The target is a bacterial DUF2158 domain-containing protein: MSASDKFNVGDIVKLVSGGPDMAVKSFSTISGGVFRCQWFAGKKLESGDFAPESLVLVRSVSTDPE

The starting antibody Fv, numbered sequentially along its heavy (H:) and light (L:) chains, is: VH: EVKLVESGGGLVQPGGSLKLSCATSGFTFSDYNMYWVRQNSEKRLEWVAFIRYDGSEKFYADIVKGRFTISRDNAKNTLYLQMSRLKSEDTAMYYCTRFVLLGVGLGAVSPAFADWGQGTLVTVSA VL: DIQMTQTTSSLSASLGDRVTISCRASQDIDKYLNWYQQKPDGTVKLLIFYASNLHSGVPSRFSGSGSGTDYSLTISNLEQEDIATYFCQQEDSPPITFGGGTKLEIL

The two are predicted to dock like this:
Amino acid sequence: MSASDKFNVGDIVKLVSGGPDMAVKSFSTISGGVFRCQWFAGKKLESGDFAPESLVLVRSVSTDPE
Amino acid sequence: EVKLVESGGGLVQPGGSLKLSCATSGFTFSDYNMYWVRQNSEKRLEWVAFIRYDGSEKFYADIVKGRFTISRDNAKNTLYLQMSRLKSEDTAMYYCTRFVLLGVGLGAVSPAFADWGQGTLVTVSA
Amino acid sequence: DIQMTQTTSSLSASLGDRVTISCRASQDIDKYLNWYQQKPDGTVKLLIFYASNLHSGVPSRFSGSGSGTDYSLTISNLEQEDIATYFCQQEDSPPITFGGGTKLEIL
Repeated sequence: MSASDKFNVGDIVKLVSGGPDMAVKSFSTISGGVFRCQWFAGKKLESGDFAPESLVLVRSVSTDPE
Repeated sequence: EVKLVESGGGLVQPGGSLKLSCATSGFTFSDYNMYWVRQNSEKRLEWVAFIRYDGSEKFYADIVKGRFTISRDNAKNTLYLQMSRLKSEDTAMYYCTRFVLLGVGLGAVSPAFADWGQGTLVTVSA
Repeated sequence: DIQMTQTTSSLSASLGDRVTISCRASQDIDKYLNWYQQKPDGTVKLLIFYASNLHSGVPSRFSGSGSGTDYSLTISNLEQEDIATYFCQQEDSPPITFGGGTKLEIL
């Protein structure tokens, strides 16, 4: 399974250690497989790159409400 | 001490082939993504090829795609670049590089070419 | 492709000087920029990553700054060992691209 398959663009994720919910923006192969995520710190939009292993899924963009 | 040693460069005619090797030591090779980066005669640096730490993904610069193949042997701690159908514009110093995700705070990372070999010269000339 | 421009190809300075090397990106790269030093013998070292983070073992007289499209490397208290060519490199968007380099000479 490719690292790029762990999350989809639009998924909500967070660090395994805690912290804010973040939206997955893209997957970068330049860096050998990191997710670029965005989140708000107050009113400020923040962005960062994270190793797949550092993230856990909070909510899938394709979540079925079943 | 991280050490990267390239070899296999030399003089070759257009249309020819070469295989470069990069022997590595001082780190767990199978944990790290690797690149080949080249520097041409005008001293410009350009990436050539990427390989994931487990070999599962490979990417190439458009100008070498279809002619170069990157590979790795994690048991031998060695990175390779097979070059075919060489052209004069492939003349360059070829560097083996370790591509590392570096921490920039709050769990975020940013990648860089953290370690470079000394390079091996490839000259393509009639 | 994102073009990285170092408009100054060669720079001369004296020992002890403070020098600033500029790098401009053709679009906003959001601090995804690294700086490298290439010594005259060809050895290359990472100096700065993510615009301003000093790599382990690099002297504190090196610093990086900038945002958006405009970035700078500053060397304070210039030393003889700083004779080198300095390259910027972006990793915001594929493909990875480098600046053309700025060669630093000491008078």

All structures and outcomes here are computed predictions, with no experimental check.

## Candidate 1: H:R52Y

Tyrosine replaces a CDR-H2 arginine that only grazes target A3. The result is a poorer predicted binder, so the starting design remains the current lead. The complex cannot be modelled with confidence, which leaves no reliable contacts to explain the drop.

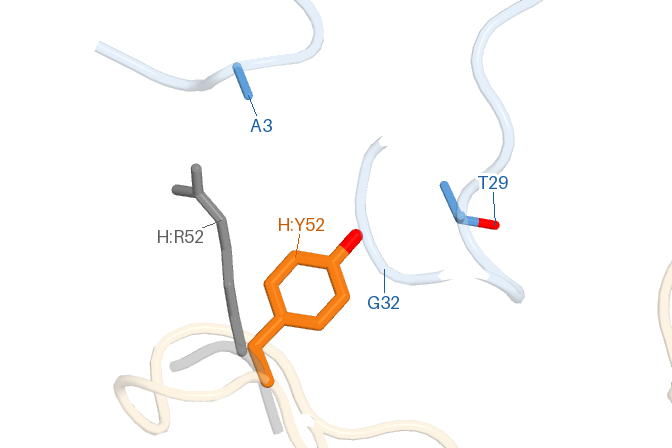
H:R52Y, with the old side chain in gray, the new one in orange and target A3, T29 and G32 in blue. Dashes in these pictures mark polar contacts in a single prediction; a bond that most other predictions lack is treated as absent in the text.

## Candidate 2: H:R52V

The same arginine, at the edge of target A3, becomes a small, nonpolar valine. Predicted affinity is about the same, and the current lead stays. Valine just brushes target T29, so arginine's charge and reach seem to contribute little.

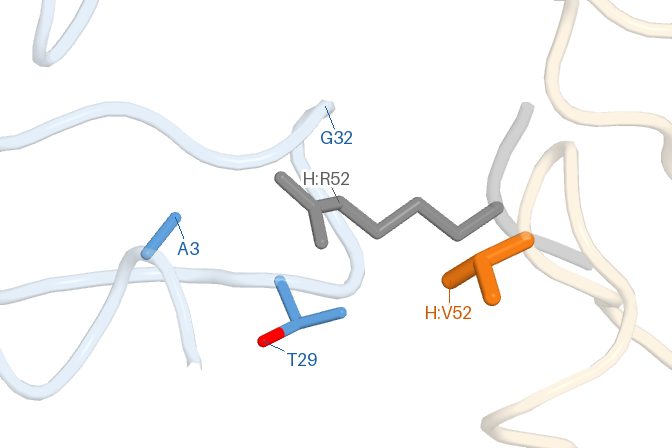
H:R52V with target A3, T29 and G32.

## Candidate 3: H:L101Y

In CDR-H3, H:L101 rests against target V34, and this swap puts a larger, aromatic tyrosine there. It is predicted to destabilize the complex and is dropped. No dependable binding geometry emerges, so a poor fit of the ring beside V34 is only a guess.

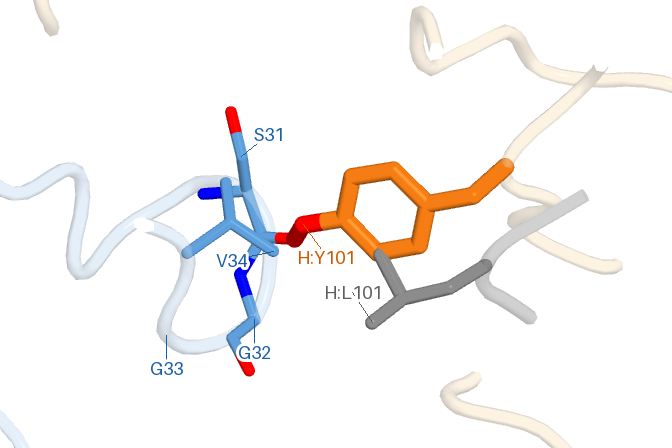
H:L101Y beside target S31, G32, G33 and V34.

## Candidate 4: H:N33P

Proline takes the place of a CDR-H1 asparagine that skims target G32. This is a better predicted binder and becomes the current lead. Proline's contact with G32 is just as faint, but H:R52 now lies against target T29. Because proline restricts the backbone, it may help indirectly by shaping the loop.

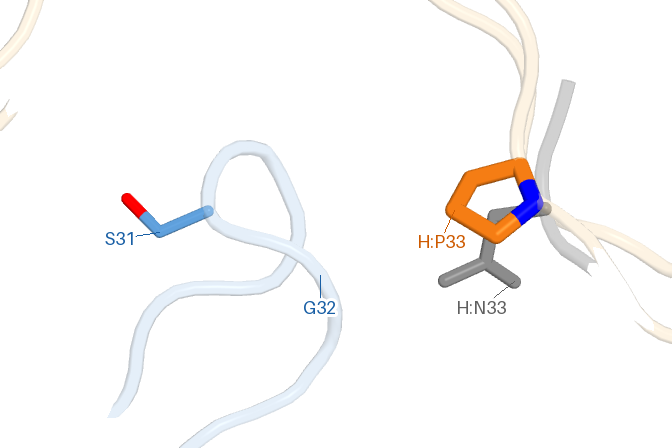
H:N33P near target S31 and G32.

## Candidate 5: L:E91S

L:E91 in CDR-L3, in marginal contact with target S31 and R36, shrinks to serine. Predicted affinity is much higher, and the swap joins H:N33P in the current lead. Serine only grazes R36, and H:P111 loses its contact with S31, so the contacts do not explain the gain. Possibly glutamate pays to shed water without forming a good salt bridge, a cost that neutral serine largely avoids.

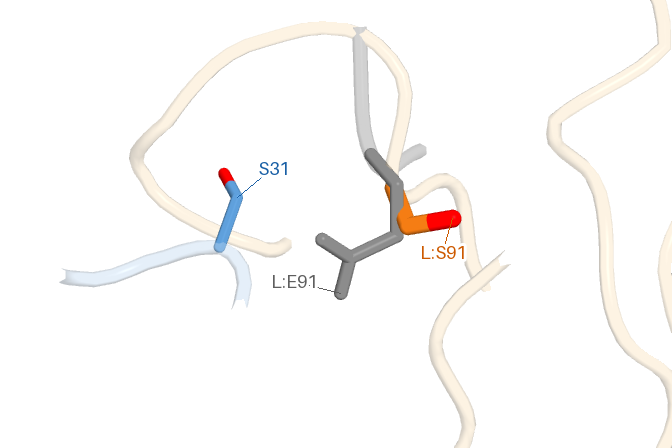
L:E91S with target S31.

## Candidate 6: H:L101K

H:L101, now nestled against target G32 and V34, becomes a positively charged lysine. The candidate is a far poorer predicted binder, so leucine stays. Lysine still meets V34 and adds a hydrogen bond to the target G33 backbone. Elsewhere, H:W47 and H:F50 lose target I30 and H:R52 loses target T29, while H:F99 and L:I96 pick up I30 and H:P111 regains target S31. The new bond probably cannot repay placing a charge beside nonpolar V34 and shifting the interface.

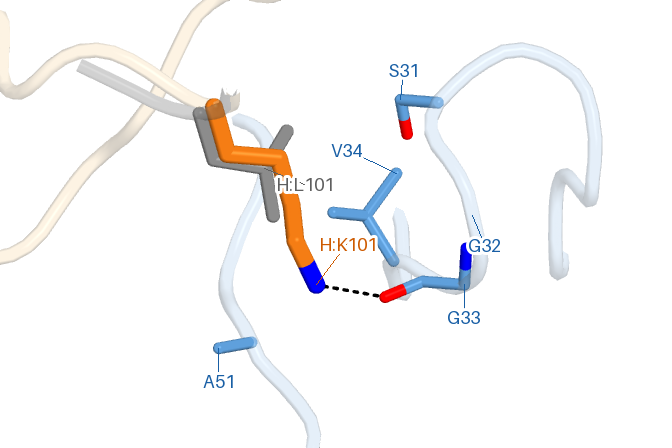
H:L101K among target S31, G32, G33, V34 and A51.

## Candidate 7: H:F99L

The ring of H:F99 in CDR-H3 covers target S31 and G32, and here it gives way to leucine. The swap is predicted to stabilize the complex and is carried forward. Leucine retains only the S31 contact, and H:P111 returns to that same serine. A smaller hydrophobic side chain may let CDR-H3 settle more comfortably around the target loop.

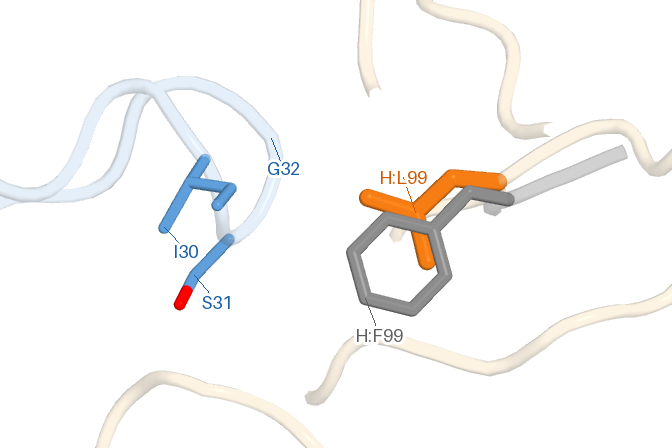
H:F99L next to target I30, S31 and G32.

## Candidate 8: H:E57Q

H:E57 in CDR-H2 sits against target T29 and hydrogen bonds to it. Glutamine keeps the shape but removes the charge. Predicted affinity is lower, and glutamate is retained. Both interactions survive, so the contacts offer no explanation, though a carboxylate may be the stronger hydrogen bond acceptor.

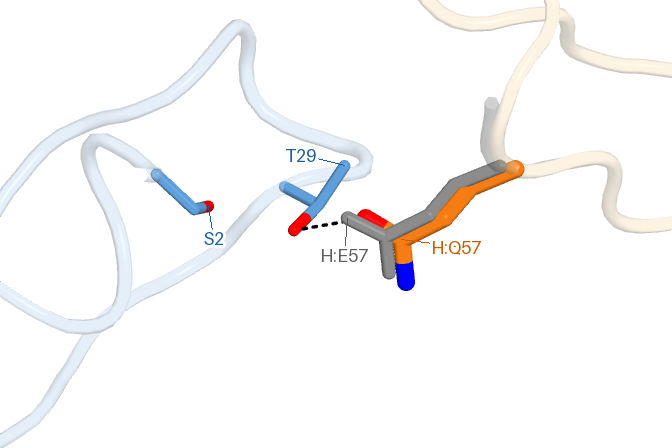
H:E57Q with target S2 and T29.

## Candidate 9: H:S30G

This swap removes the side chain of a CDR-H1 serine that has no consistent contact with the target. Predicted affinity hardly moves, leaving the current lead in place. Glycine makes no lasting contact either, as fits a position outside the interface.

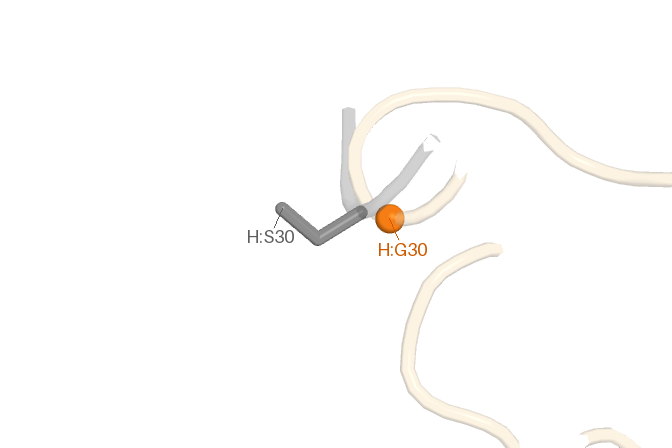
H:S30G, with no target residue close enough to show.

## Candidate 10: H:Y53K

H:Y53 in CDR-H2 also lacks a regular partner on the target, and it becomes lysine. This gives a poorer predicted binder, which is set aside. Lysine finds no partner, yet H:W47 and H:F50 leave target I30, which L:I96 now meets. H:R52 trades target T29 for a hydrogen bond to the target G32 backbone, and H:P33 closes on G32. The tyrosine may support the arrangement of its neighbours.

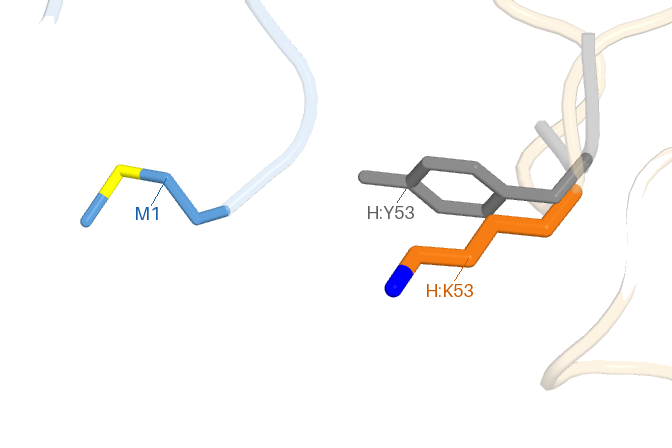
H:Y53K with target M1.

## Candidate 11: H:F50H

H:F50 in CDR-H2 lies across target T29 and I30. With the smaller, more polar histidine there, predicted affinity is much lower, and the swap is discarded. Histidine hydrogen bonds to the T29 backbone but loses the ring's packing. H:W47 comes off I30, H:R52 comes off T29, and the H:E57 hydrogen bond disappears. New contacts from H:L101 to target S31 and L:I96 to I30 apparently cannot replace this aromatic cluster.

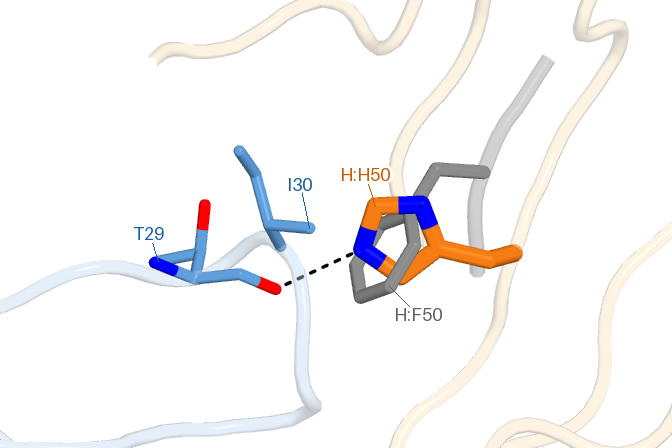
H:F50H beside target T29 and I30.

## Candidate 12: H:G103D

Aspartate replaces a CDR-H3 glycine that does not reliably reach the target. The candidate is a comparable predicted binder and is not adopted. Aspartate also has no persistent contact, so its charge probably stays in solvent.

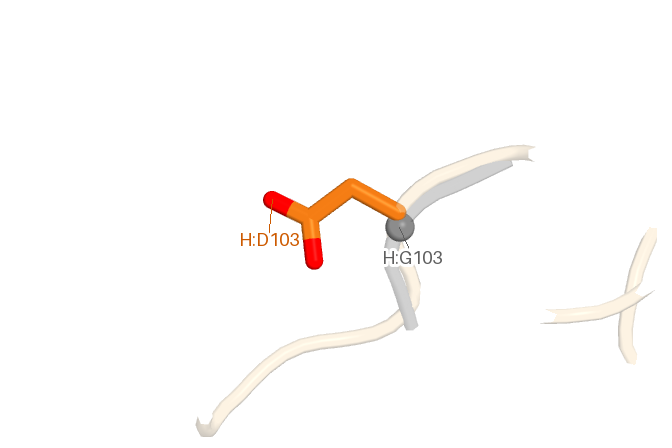
H:G103D, with no target residue within drawing range.

## Candidate 13: H:R52S

In the current lead H:R52 leans on target T29, and this swap shortens it to serine. The predicted stability of the complex is essentially unchanged, so arginine stays. Serine scarcely reaches T29, suggesting that this particular contact is dispensable.

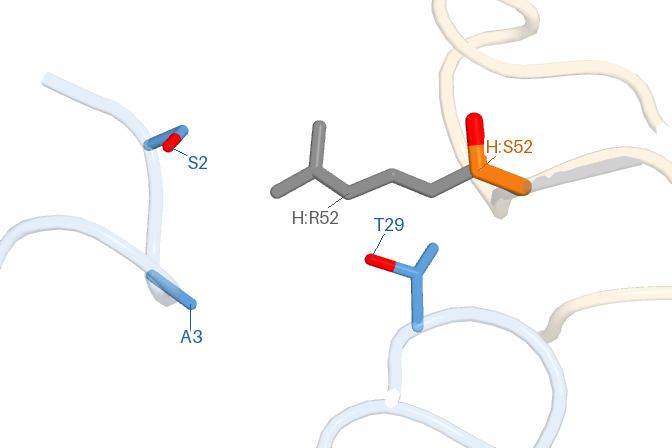
H:R52S near target S2, A3 and T29.

## Candidate 14: H:V109I

H:V109 in CDR-H3 shares a backbone-to-backbone hydrogen bond with target D49 and rests on target F50. Isoleucine adds one carbon. The swap is predicted to destabilize the complex strongly, and valine is kept. The hydrogen bond persists and packing extends over target D49, F50 and A51, so lost contacts are not the explanation. With the backbone pinned to the target strand, the extra bulk may cause crowding.

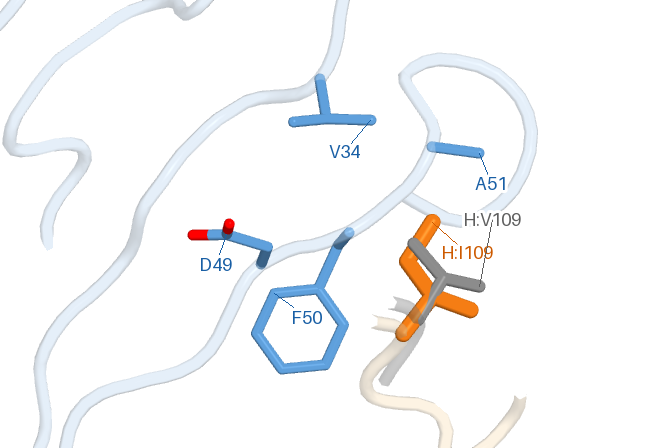
H:V109I with target V34, D49, F50 and A51.

## Candidate 15: H:R52F

Phenylalanine replaces the arginine lying against target T29. Predicted affinity is about level, and the current lead stands. The ring contacts target T29 and G33, and H:P33 gains target G32, while H:F59 loses T29. These changes may simply cancel. Ring size alone is thus unlikely to explain H:R52Y, which adds a hydroxyl and is modelled on the starting design.

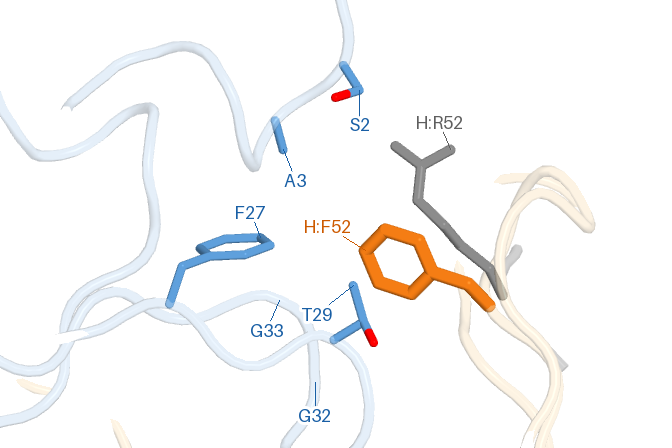
H:R52F among target residues including F27, T29, G32 and G33.

## The final design and what the target wants

Candidate 7, carrying H:N33P, L:E91S and H:F99L, is the best overall. It is a far better predicted binder than the start, and its interface is modelled with confidence.

Its sequence is: VH: EVKLVESGGGLVQPGGSLKLSCATSGFTFSDYPMYWVRQNSEKRLEWVAFIRYDGSEKFYADIVKGRFTISRDNAKNTLYLQMSRLKSEDTAMYYCTRLVLLGVGLGAVSPAFADWGQGTLVTVSA VL: DIQMTQTTSSLSASLGDRVTISCRASQDIDKYLNWYQQKPDGTVKLLIFYASNLHSGVPSRFSGSGSGTDYSLTISNLEQEDIATYFCQQSDSPPITFGGGTKLEIL

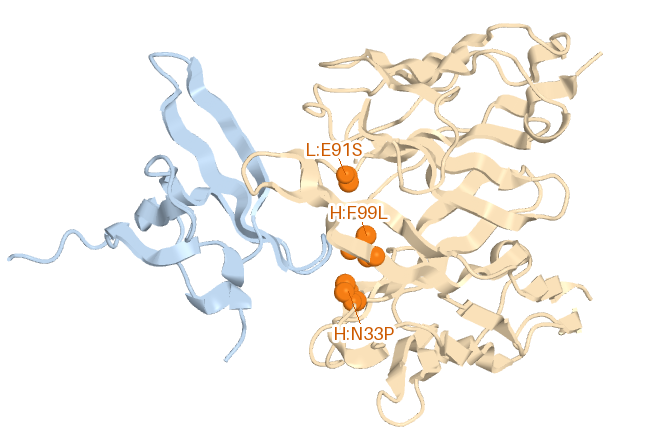
The final complex, with the target in pale blue, the binder in pale orange and the changed side chains as orange spheres.

The predictions favor a largely hydrophobic grip on the target loop from T29 to G32. H:W47, H:F50, H:F59 and L:P94 surround target I30, whose backbone hydrogen bonds to H:Y35, while acidic H:E57 bonds to target T29. Leucine suits both H:99, beside target S31, and H:101, against target G32 and V34.

Along the target strands, they favor a compact valine at H:109, paired with the backbone of target D49 and joining H:A108 on target F50. L:Y32 covers target R36 and D49, and L:D92 forms a salt bridge with R36. At the margins, proline is preferred at H:33, small neutral serine at L:91 and tyrosine at H:53.

The swaps to avoid are histidine at H:50, lysine or tyrosine at H:101, isoleucine at H:109, glutamine at H:57 and lysine at H:53. H:52 accepts valine, serine or phenylalanine without benefit, though tyrosine fares worse. Here, an added hydrogen bond or a wider contact is no guarantee of higher predicted affinity.